# Designing an antibody Fv against a Rhizobium ArsR-family regulator

The target is a probable ArsR-family transcriptional regulator from Rhizobium: MIENDFFRALADPTRRAIFEKLAAGSMNASALREGMEISQPAMSQHLAVLRRAKLVREERQGRFVNYEVDPDGLALIAQWLAKYRAYWPERIAALKVLLKDMDQ

The starting Fv, numbered sequentially along each chain (H: heavy, L: light; target residues have no prefix): VH: QVQLVQSGAEVKKPGASVKVSCKASGYDFDTLIIHWVRQAPGQGLEWMGRIIILFDQTKYAPRLQDRVTMTRDTSTSTVYMELSSLRSEDTAVYYCASINVYSEYWGQGTTVTVSS VL: DVVMTQSPLSLPVTLGQPASISCKSSQSLLDGDGKTYFNWFQQRPGQSPRRLIYQVSNRDPGVPDRFSGSGSGTDFTLKISRVEAEDVGVYYCLQDSYYPALFGQGTRLEIK

A model of the two together, with the target as the first chain:
């Protein structure tokens, strides 16, 4: 499922580093490689995995291609968190009320 | 469900600055991407920029990038758009919006009038 | 910058009749992943804008099926199969494949 693609993509420490760079701002593949000891073909493969997982998208500016965090991926994460938040926040809130009643 | 409530109307003189707030209520403020769009009277929509809340990452329309600043305050779930060196052509309704493939929310709009 | 050109700018339509709005981009909006970040928005009088269609042809929840989007590359169309009174307003296309994101100039739909 999409969740499996997301976790698989970020299991690799290099892909996590790439994603963290893009969280700071869009940049091209050459700029991403700065400070990393990986080849251009390896970077291209990492970006392809991240794009397939909807974590990264292309952003065109004239004839140049930059990369940025994919808004669709952030929306998927938000939806996934909201699903589990619905199960936990009410139970946590109920527990807090119970604990306050016990203390008083 | 996200709800976006904007600050009230503003009247400013040329050369001043304006700061419009957009308060989000709902889950997961940190996961929102907030866009700002303005509309001059009788005119179309103009994208001004956006902020990715989680990363505090801004991107501005090139025509405005030297005058616009977008910030967030996670403690109050509020995004701010500040436009400096105001001109009469900045008179517009300013909207904040959270838009993605799953949902869309718009603020009610904030009228900013720039006049002598 | 990518220029988004809408036509017509003013569209008077008889109730119950179809309407068609064109939007053309100065550059192809197809990206390297085969996606096209092209949207249609509606703004009714006195209201905030509302998205109708995302990624060319997908209707947002709650948008009536009389609205449809189509197109590819540089040429995009919004169709309303039967115009209703509530459809009065201004319609905007938006592209987000290129930085910066840009709206078309708008098409005002009115009932004759």
């Amino acid at each position: 499922m999409i969740e499996n693609d997301f976790f698989r993509a970020l299991a690799d420490p290099t892909r996590r580093a790439i994603f963290e760079k893009l969280a700071a701002g869009s940049m091209n593949a050459s700029a991403l490689r700065e400070g990393m000891e990986i080849s251009q073909p390896a970077m291209s493969q990492h970006l392809a995995v991240l794009r397939r997982a909807k974590l990264v998208r292309e952003e065109r500016q004239g004839r140049f291609v930059n990369y940025e965090v994919d808004p669709d991926g952030l929306a998927l994460i938000a939806q996934w968190l909201a699903k589990y938040r619905a199960y936990w926040p009410e139970r946590i809130a109920a527990l807090k009320v119970l604990l306050k009643d016990m203390d008083q | 469900q996200v709800q976006l409530v904007q600050s009230g109307a503003e009247v400013k003189k040329p050369g001043a600055s304006v700061k419009v707030s957009c308060k989000a209520s709902g889950y997961d403020f940190d996961t929102l991407i907030i866009h700002w769009v303005r509309q001059a009277p009788g005119q179309g929509l103009e994208w001004m920029g956006r902020i990715i809340i989680l990363f505090d990452q801004t991107k501005y329309a090139p025509r405005l990038q030297d005058r616009v600043t977008m910030t967030r305050d996670t403690s109050t779930s509020t995004v701010y758009m500040e436009l400096s060196s105001l001109r009469s052509e900045d008179t517009a309704v300013y909207y904040c919006a959270s838009i993605n493939v799953y949902s869309e929310y718009w603020g009610q709009g904030t009228t900013v009038t720039v006049s002598s | 910058d990518v220029v988004m050109t809408q036509s017509p700018l003013s569209l008077p339509v008889t109730l119950g009749q179809p309407a068609s709005i064109s939007c053309k981009s100065s550059q192809s909006l197809l990206d390297g992943d085969g996606k096209t970040y092209f949207n249609w928005f509606q703004q009714r009088p006195g209201q905030s804008p509302r998205r109708l269609i995302y990624q060319v042809s997908n209707r947002d929840p709650g948008v009536p099926d009389r609205f449809s989007g189509s197109g590819s590359g540089t040429d995009f169309t919004l169709k309303i199969s039967r115009v209703e009174a509530e459809d009065v307003g201004v319609y905007y296309c938006l592209q987000d494949s290129y930085y910066p994101a840009l709206f078309g100039q708008g098409t005002r739909l009115e009932i004759k």

All structures and effects on binding here are computed predictions, and none has been measured.

## CDR-H2 and the light-chain loops

Step 1. How should H:Q57M rank against the parent sequence, meaning the best design so far?

Result: Far below it in predicted binding. H:Q57, in CDR-H2, hydrogen-bonds to the backbone of L22 and A23 and rests against A24 and G25. Methionine lacks the amide that makes those bonds, which may be why the variant finds no reliable placement. The parent stays.

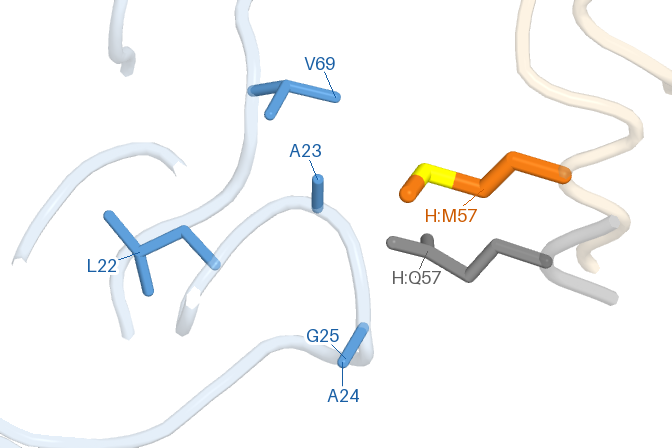
H:Q57M near L22, A23, A24 and G25, with the old side chain gray, the new one orange and target residues blue. Here and below, any dashes link polar atoms that lie close in one sampled model; the text follows the consensus of the predictions, so the two can differ.

Step 2. Is L:D31L likely to gain or lose affinity?

Result: It is predicted to gain. The CDR-L1 aspartate only grazes E58 and R60, whereas leucine settles against both. It probably covers the hydrocarbon stems of these strand residues while removing a negative charge near E58. This variant becomes the parent sequence.

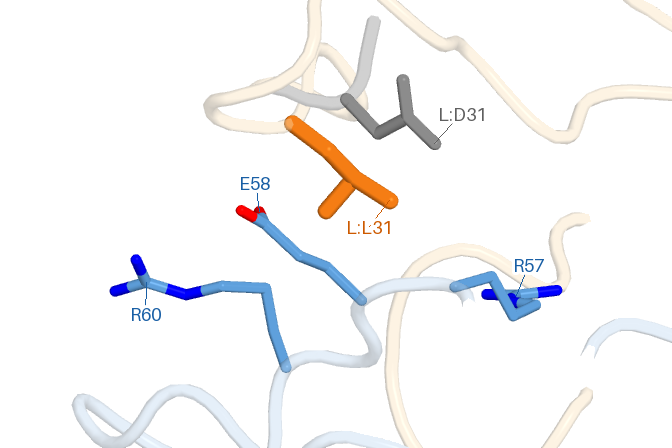
L:D31L beside R57, E58 and R60.

Step 3. How does L:Y98R compare with the parent sequence?

Result: It matches it closely in predicted affinity. L:Y98, in CDR-L3, lies against R60. Arginine keeps that contact and adds a hydrogen bond to the G62 backbone, but brings its positive charge near R60, so the effects may cancel. Tyrosine stays.

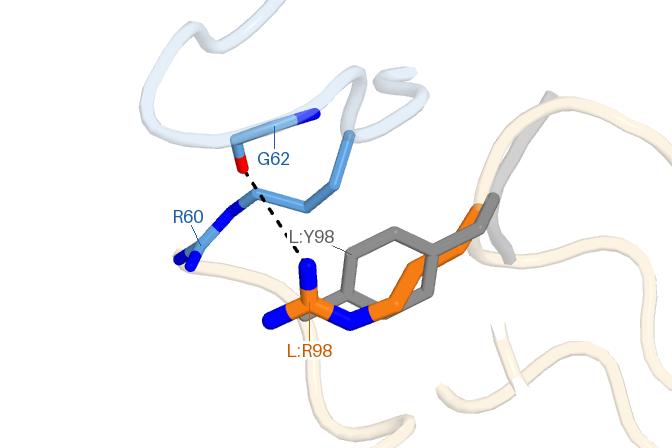
L:Y98R with R60 and G62.

Step 4. Should H:R50K + H:K59Q be considered a downgrade?

Result: Yes, a large predicted downgrade, with no dependable binding pose. In the parent's CDR-H2, H:R50 forms a salt bridge with E68, and H:K59 with both E59 and E68. Lysine has less reach than arginine and glutamine has no charge, so either could weaken this network. Neither is kept.

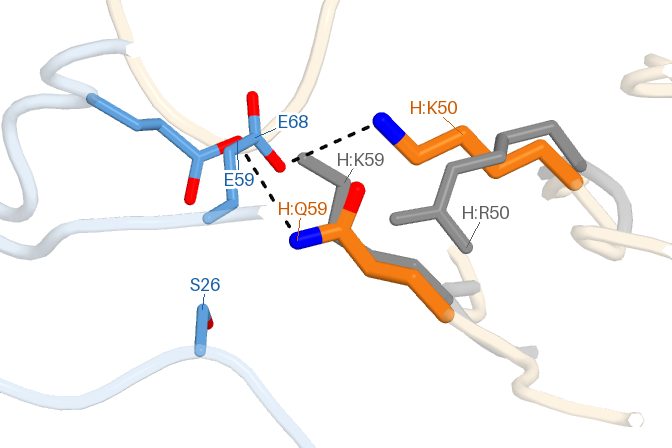
H:R50K + H:K59Q near E59 and E68.

Step 5. Is L:L31E + L:Y37F affinity-enhancing, affinity-reducing or neutral?

Result: Affinity-reducing, by prediction. Glutamate gives up leucine's packing with E58 and R60 and puts a like charge beside E58. The L:G32 backbone bond to E58 also disappears, though L:K35 gains a salt bridge with D70. Phenylalanine preserves the tyrosine's contact with R57, making glutamate the likelier cause, but the pair is dropped without being separated.

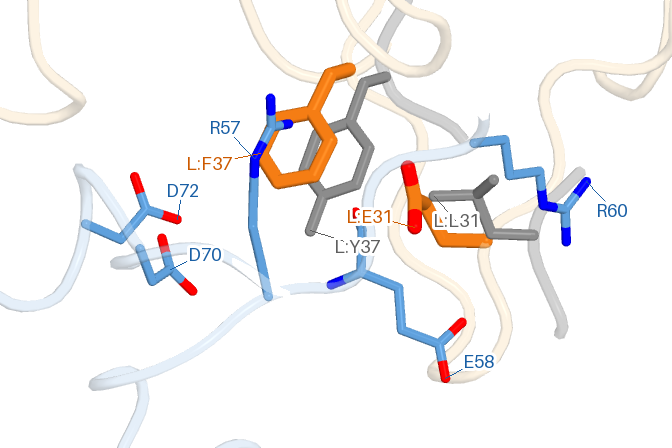
L:L31E + L:Y37F around R57, E58 and R60.

## The hydrophobic patch and the strand beside it

Step 6. How does H:F55V + L:D33R look for binding?

Result: Very poor; predicted binding deteriorates sharply. H:F55, in CDR-H2, covers a hydrophobic patch of F19, A23, V69 and L74, of which valine reaches only A23. In CDR-L1, L:D33 touches E58 despite their shared charge, while arginine meets another like charge, R51. L:L31 and L:G32 also lose hold of E58. Both mutations could contribute, and both are discarded.

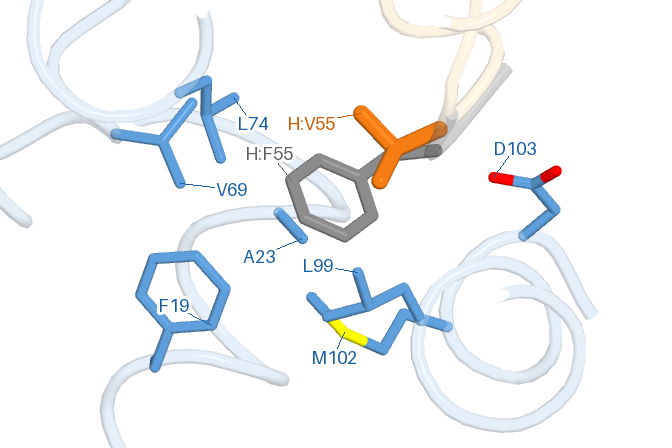
H:F55V facing F19, A23, V69 and L74.

Step 7. Where should H:I33V + L:L31K rank against the parent sequence?

Result: Far below it in the prediction. H:I33, in CDR-H1, sits against P71 and L74, which the shorter valine scarcely reaches. Lysine still touches E58 and hydrogen-bonds to its backbone, but leucine's R60 contact and the L:G32 bond to E58 are gone. Thinner packing at either site may be responsible. The parent is retained.

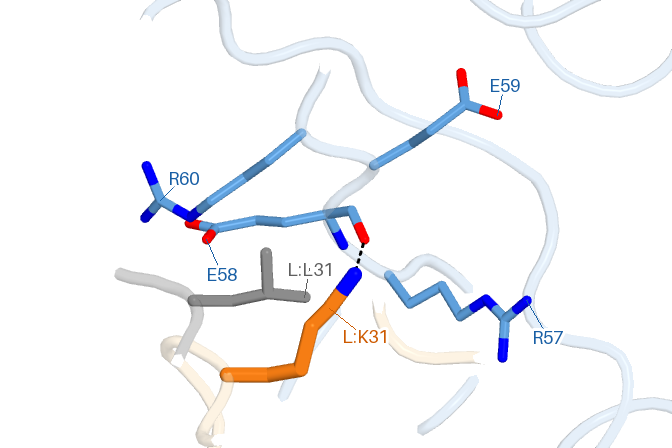
L:L31K alongside R57, E58, E59 and R60.

Step 8. Is H:Y27I + L:Y98E likely to gain or lose affinity?

Result: It is expected to lose heavily, and the complex cannot be modelled with confidence. The parent's H:Y27, in CDR-H1, leans on R85, and L:Y98 on R60. Glutamate might seem a natural partner for R60, but it offers less packing surface and the acidic E59 is close by. We cannot tell which mutation is responsible, and neither is adopted.

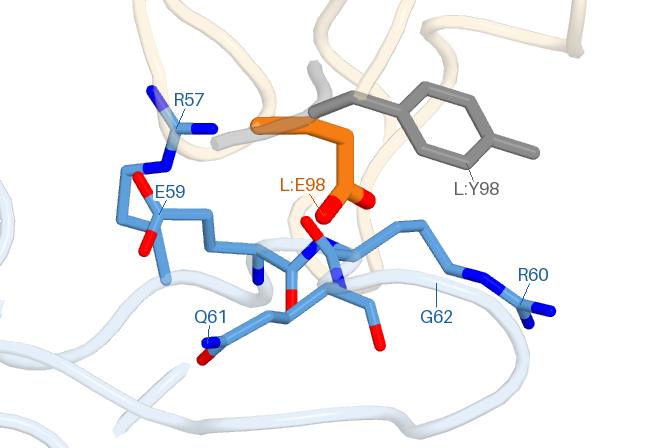
L:Y98E laid onto the parent's pose near E59, R60 and Q61.

## The heavy-chain face and CDR-L3

Step 9. How does H:Q57K compare with the parent sequence?

Result: It falls far short in predicted affinity, and its position on the target is uncertain. Lysine can donate hydrogen bonds, yet it fares like methionine. The backbone of L22 and A23 appears to suit a neutral amide at glutamine's length, so glutamine remains.

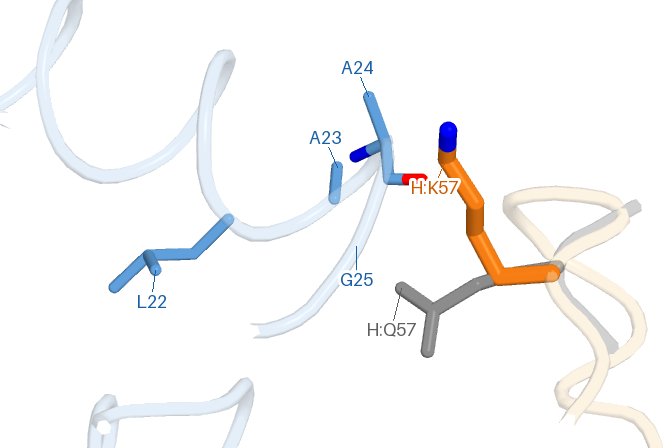
H:Q57K laid onto the parent's pose beside L22, A23, A24 and G25.

Step 10. Is H:K59Y a downgrade?

Result: Yes, a predicted downgrade. Tyrosine touches E59 and hydrogen-bonds to it, but lysine's salt bridges with E59 and E68 are lost. This lone mutation suggests that a neutral contact cannot fully replace a positive charge between the glutamates, which also fits step 4. Lysine is kept.

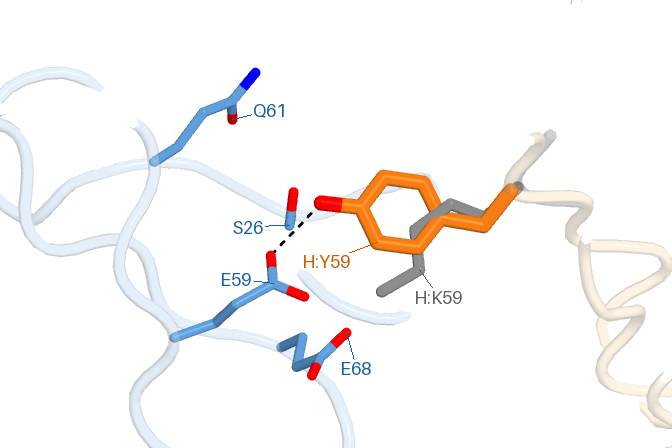
H:K59Y with E59, Q61 and E68.

Step 11. Does H:I33W enhance affinity, reduce it or leave it unchanged?

Result: It is predicted to be about neutral. Tryptophan keeps isoleucine's contact with P71 and exchanges L74 for V69, while H:V101 gains a backbone hydrogen bond to D72. There seems to be room for a larger hydrophobic group, but no net reward. The parent is unchanged.

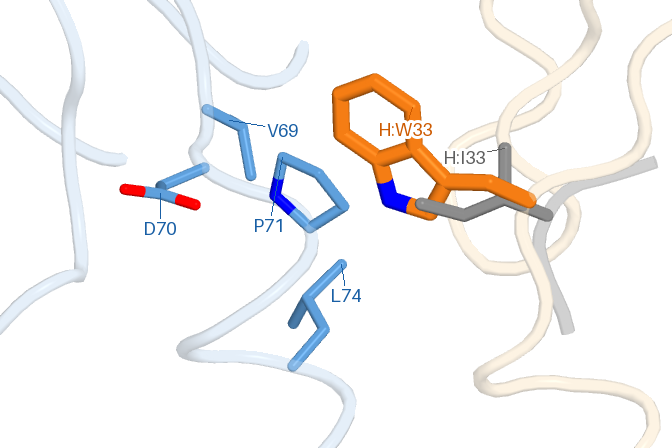
H:I33W among V69, D70, P71 and L74.

Step 12. How does H:F55D + L:Y98F look for binding?

Result: Very poor in the prediction, with no convincing docked arrangement. Aspartate would put a charge where phenylalanine covers F19, A23, V69 and L74. L:Y98F removes only a hydroxyl from the ring that meets R60, so aspartate is the stronger suspect, although it is not tested alone. Both are dropped.

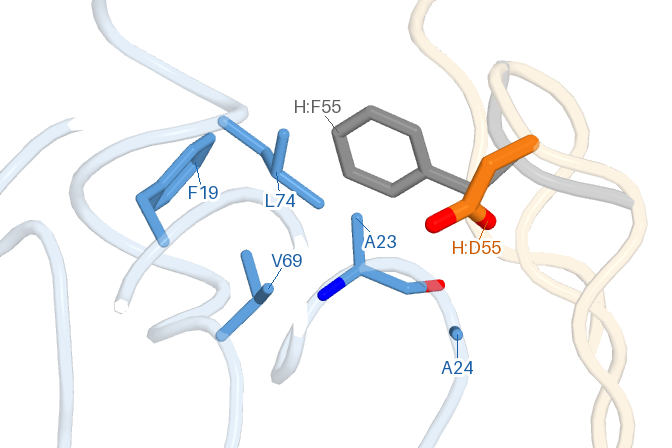
H:F55D laid onto the parent's pose near F19, A23, V69 and L74.

Step 13. How should H:F55Y + L:Y99E be ranked against the parent sequence?

Result: Far below it in predicted binding, again without a trustworthy pose. Tyrosine adds a polar hydroxyl at the hydrophobic patch. In CDR-L3, L:Y99 lies against E59 and Q61 and pairs backbone to backbone with R60; glutamate would replace its ring with a charge that could repel E59. Either change might be enough, and the parent stands.

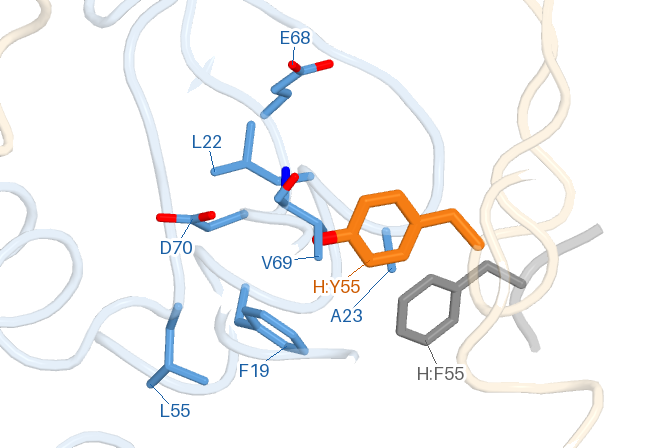
H:F55Y laid onto the parent's pose near F19, L22, A23 and V69.

## CDR-H3 and the first loop of each chain

Step 14. Is H:V101Y + L:L31Y likely to gain or lose affinity?

Result: A large loss is predicted, and no binding mode is well supported. In the parent, H:V101 in CDR-H3 touches D72, while L:L31 fits against E58 and R60. A bulky ring could crowd either site, but there are no reliable new contacts to confirm this. Neither mutation is carried forward.

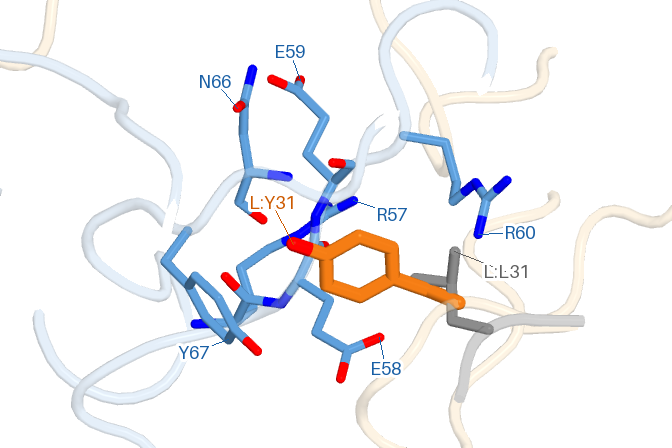
L:L31Y laid onto the parent's pose beside E58, E59 and R60.

Step 15. How does H:Y27W compare with the parent sequence?

Result: It is essentially level in predicted affinity. Tyrosine touches R85, while tryptophan makes no persistent contact with the target. That contact therefore seems dispensable. The parent stays.

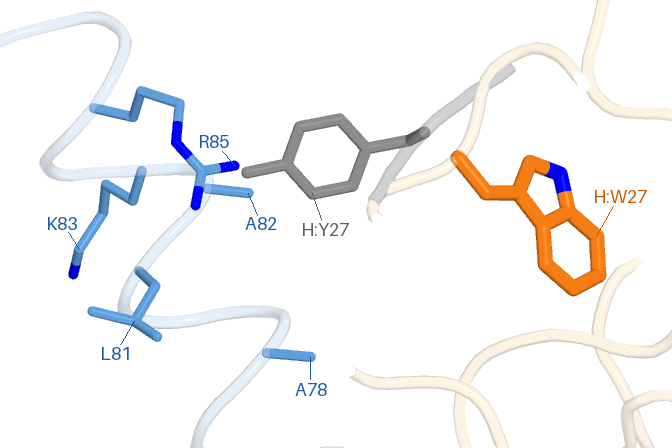
H:Y27W near A78, A82 and R85.

Step 16. Should H:Y27L + H:Y102L be considered a downgrade?

Result: No, it is a predicted upgrade and becomes the parent sequence. H:L27 loses the R85 contact, as tryptophan did. In CDR-H3, H:L102 meets the same helix residues as the tyrosine, A75, L76 and Q79, and may fit their largely aliphatic surface more snugly. H:V101 gains a backbone bond to D72, but that also appeared in step 11 without benefit. The contacts do not fully explain the gain, and neither mutation can be credited alone.

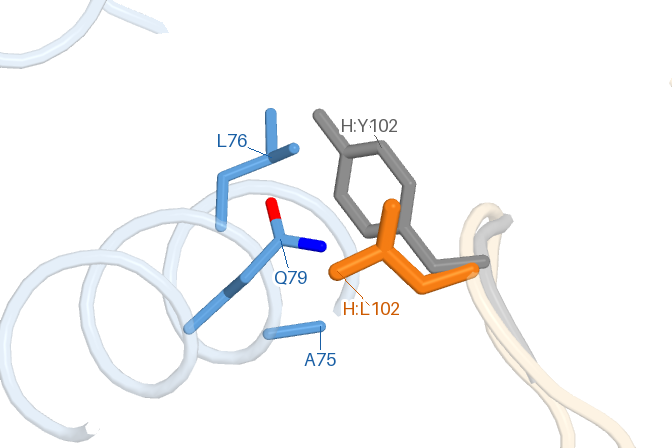
H:Y102L against A75, L76 and Q79.

## What this target wants from a binder

The best design carries L:D31L + H:Y27L + H:Y102L. It has a confidently modelled interface and is predicted to bind better than the start.

Its sequence is: VH: QVQLVQSGAEVKKPGASVKVSCKASGLDFDTLIIHWVRQAPGQGLEWMGRIIILFDQTKYAPRLQDRVTMTRDTSTSTVYMELSSLRSEDTAVYYCASINVLSEYWGQGTTVTVSS VL: DVVMTQSPLSLPVTLGQPASISCKSSQSLLLGDGKTYFNWFQQRPGQSPRRLIYQVSNRDPGVPDRFSGSGSGTDFTLKISRVEAEDVGVYYCLQDSYYPALFGQGTRLEIK

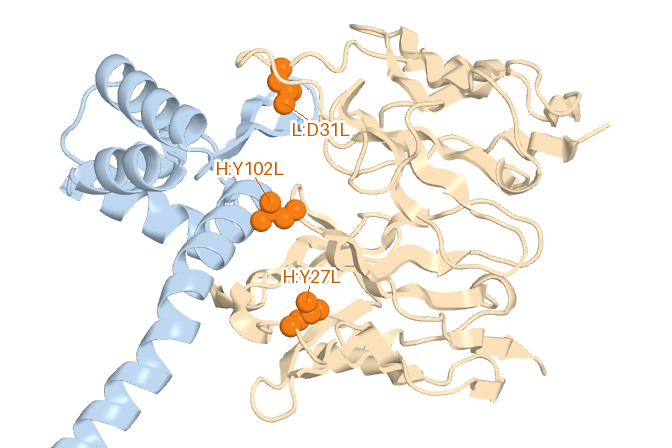
The final complex, with the target pale blue, the binder pale orange and side chains that differ from the start as orange spheres.

The predictions favor glutamine at H:57 for the backbone of L22 and A23, and positive charges at H:R50 and H:K59 facing E59 and E68. Single mutations support H:Q57 and H:K59 directly. They also favor phenylalanine at H:55 over F19, A23 and V69, although every replacement there comes with a second mutation.

Along the target's strand, leucine at L:31 is preferred against E58 and R60. The best design keeps L:Y37 and L:D96 at R57, and L:Y99 at E59 and Q61, though their individual worth is untested. Along the helix from P71 to Q79, it uses the aliphatic H:I33, H:V101 and H:L102. There is some freedom to use tryptophan at H:33 or H:27, or arginine at L:98.

The predictions argue against replacing the H:57 amide or removing the H:59 charge. More tentatively, they discourage small or polar residues at H:55, charged or bulky ones at L:31, and new acidic groups in CDR-L3 near E59.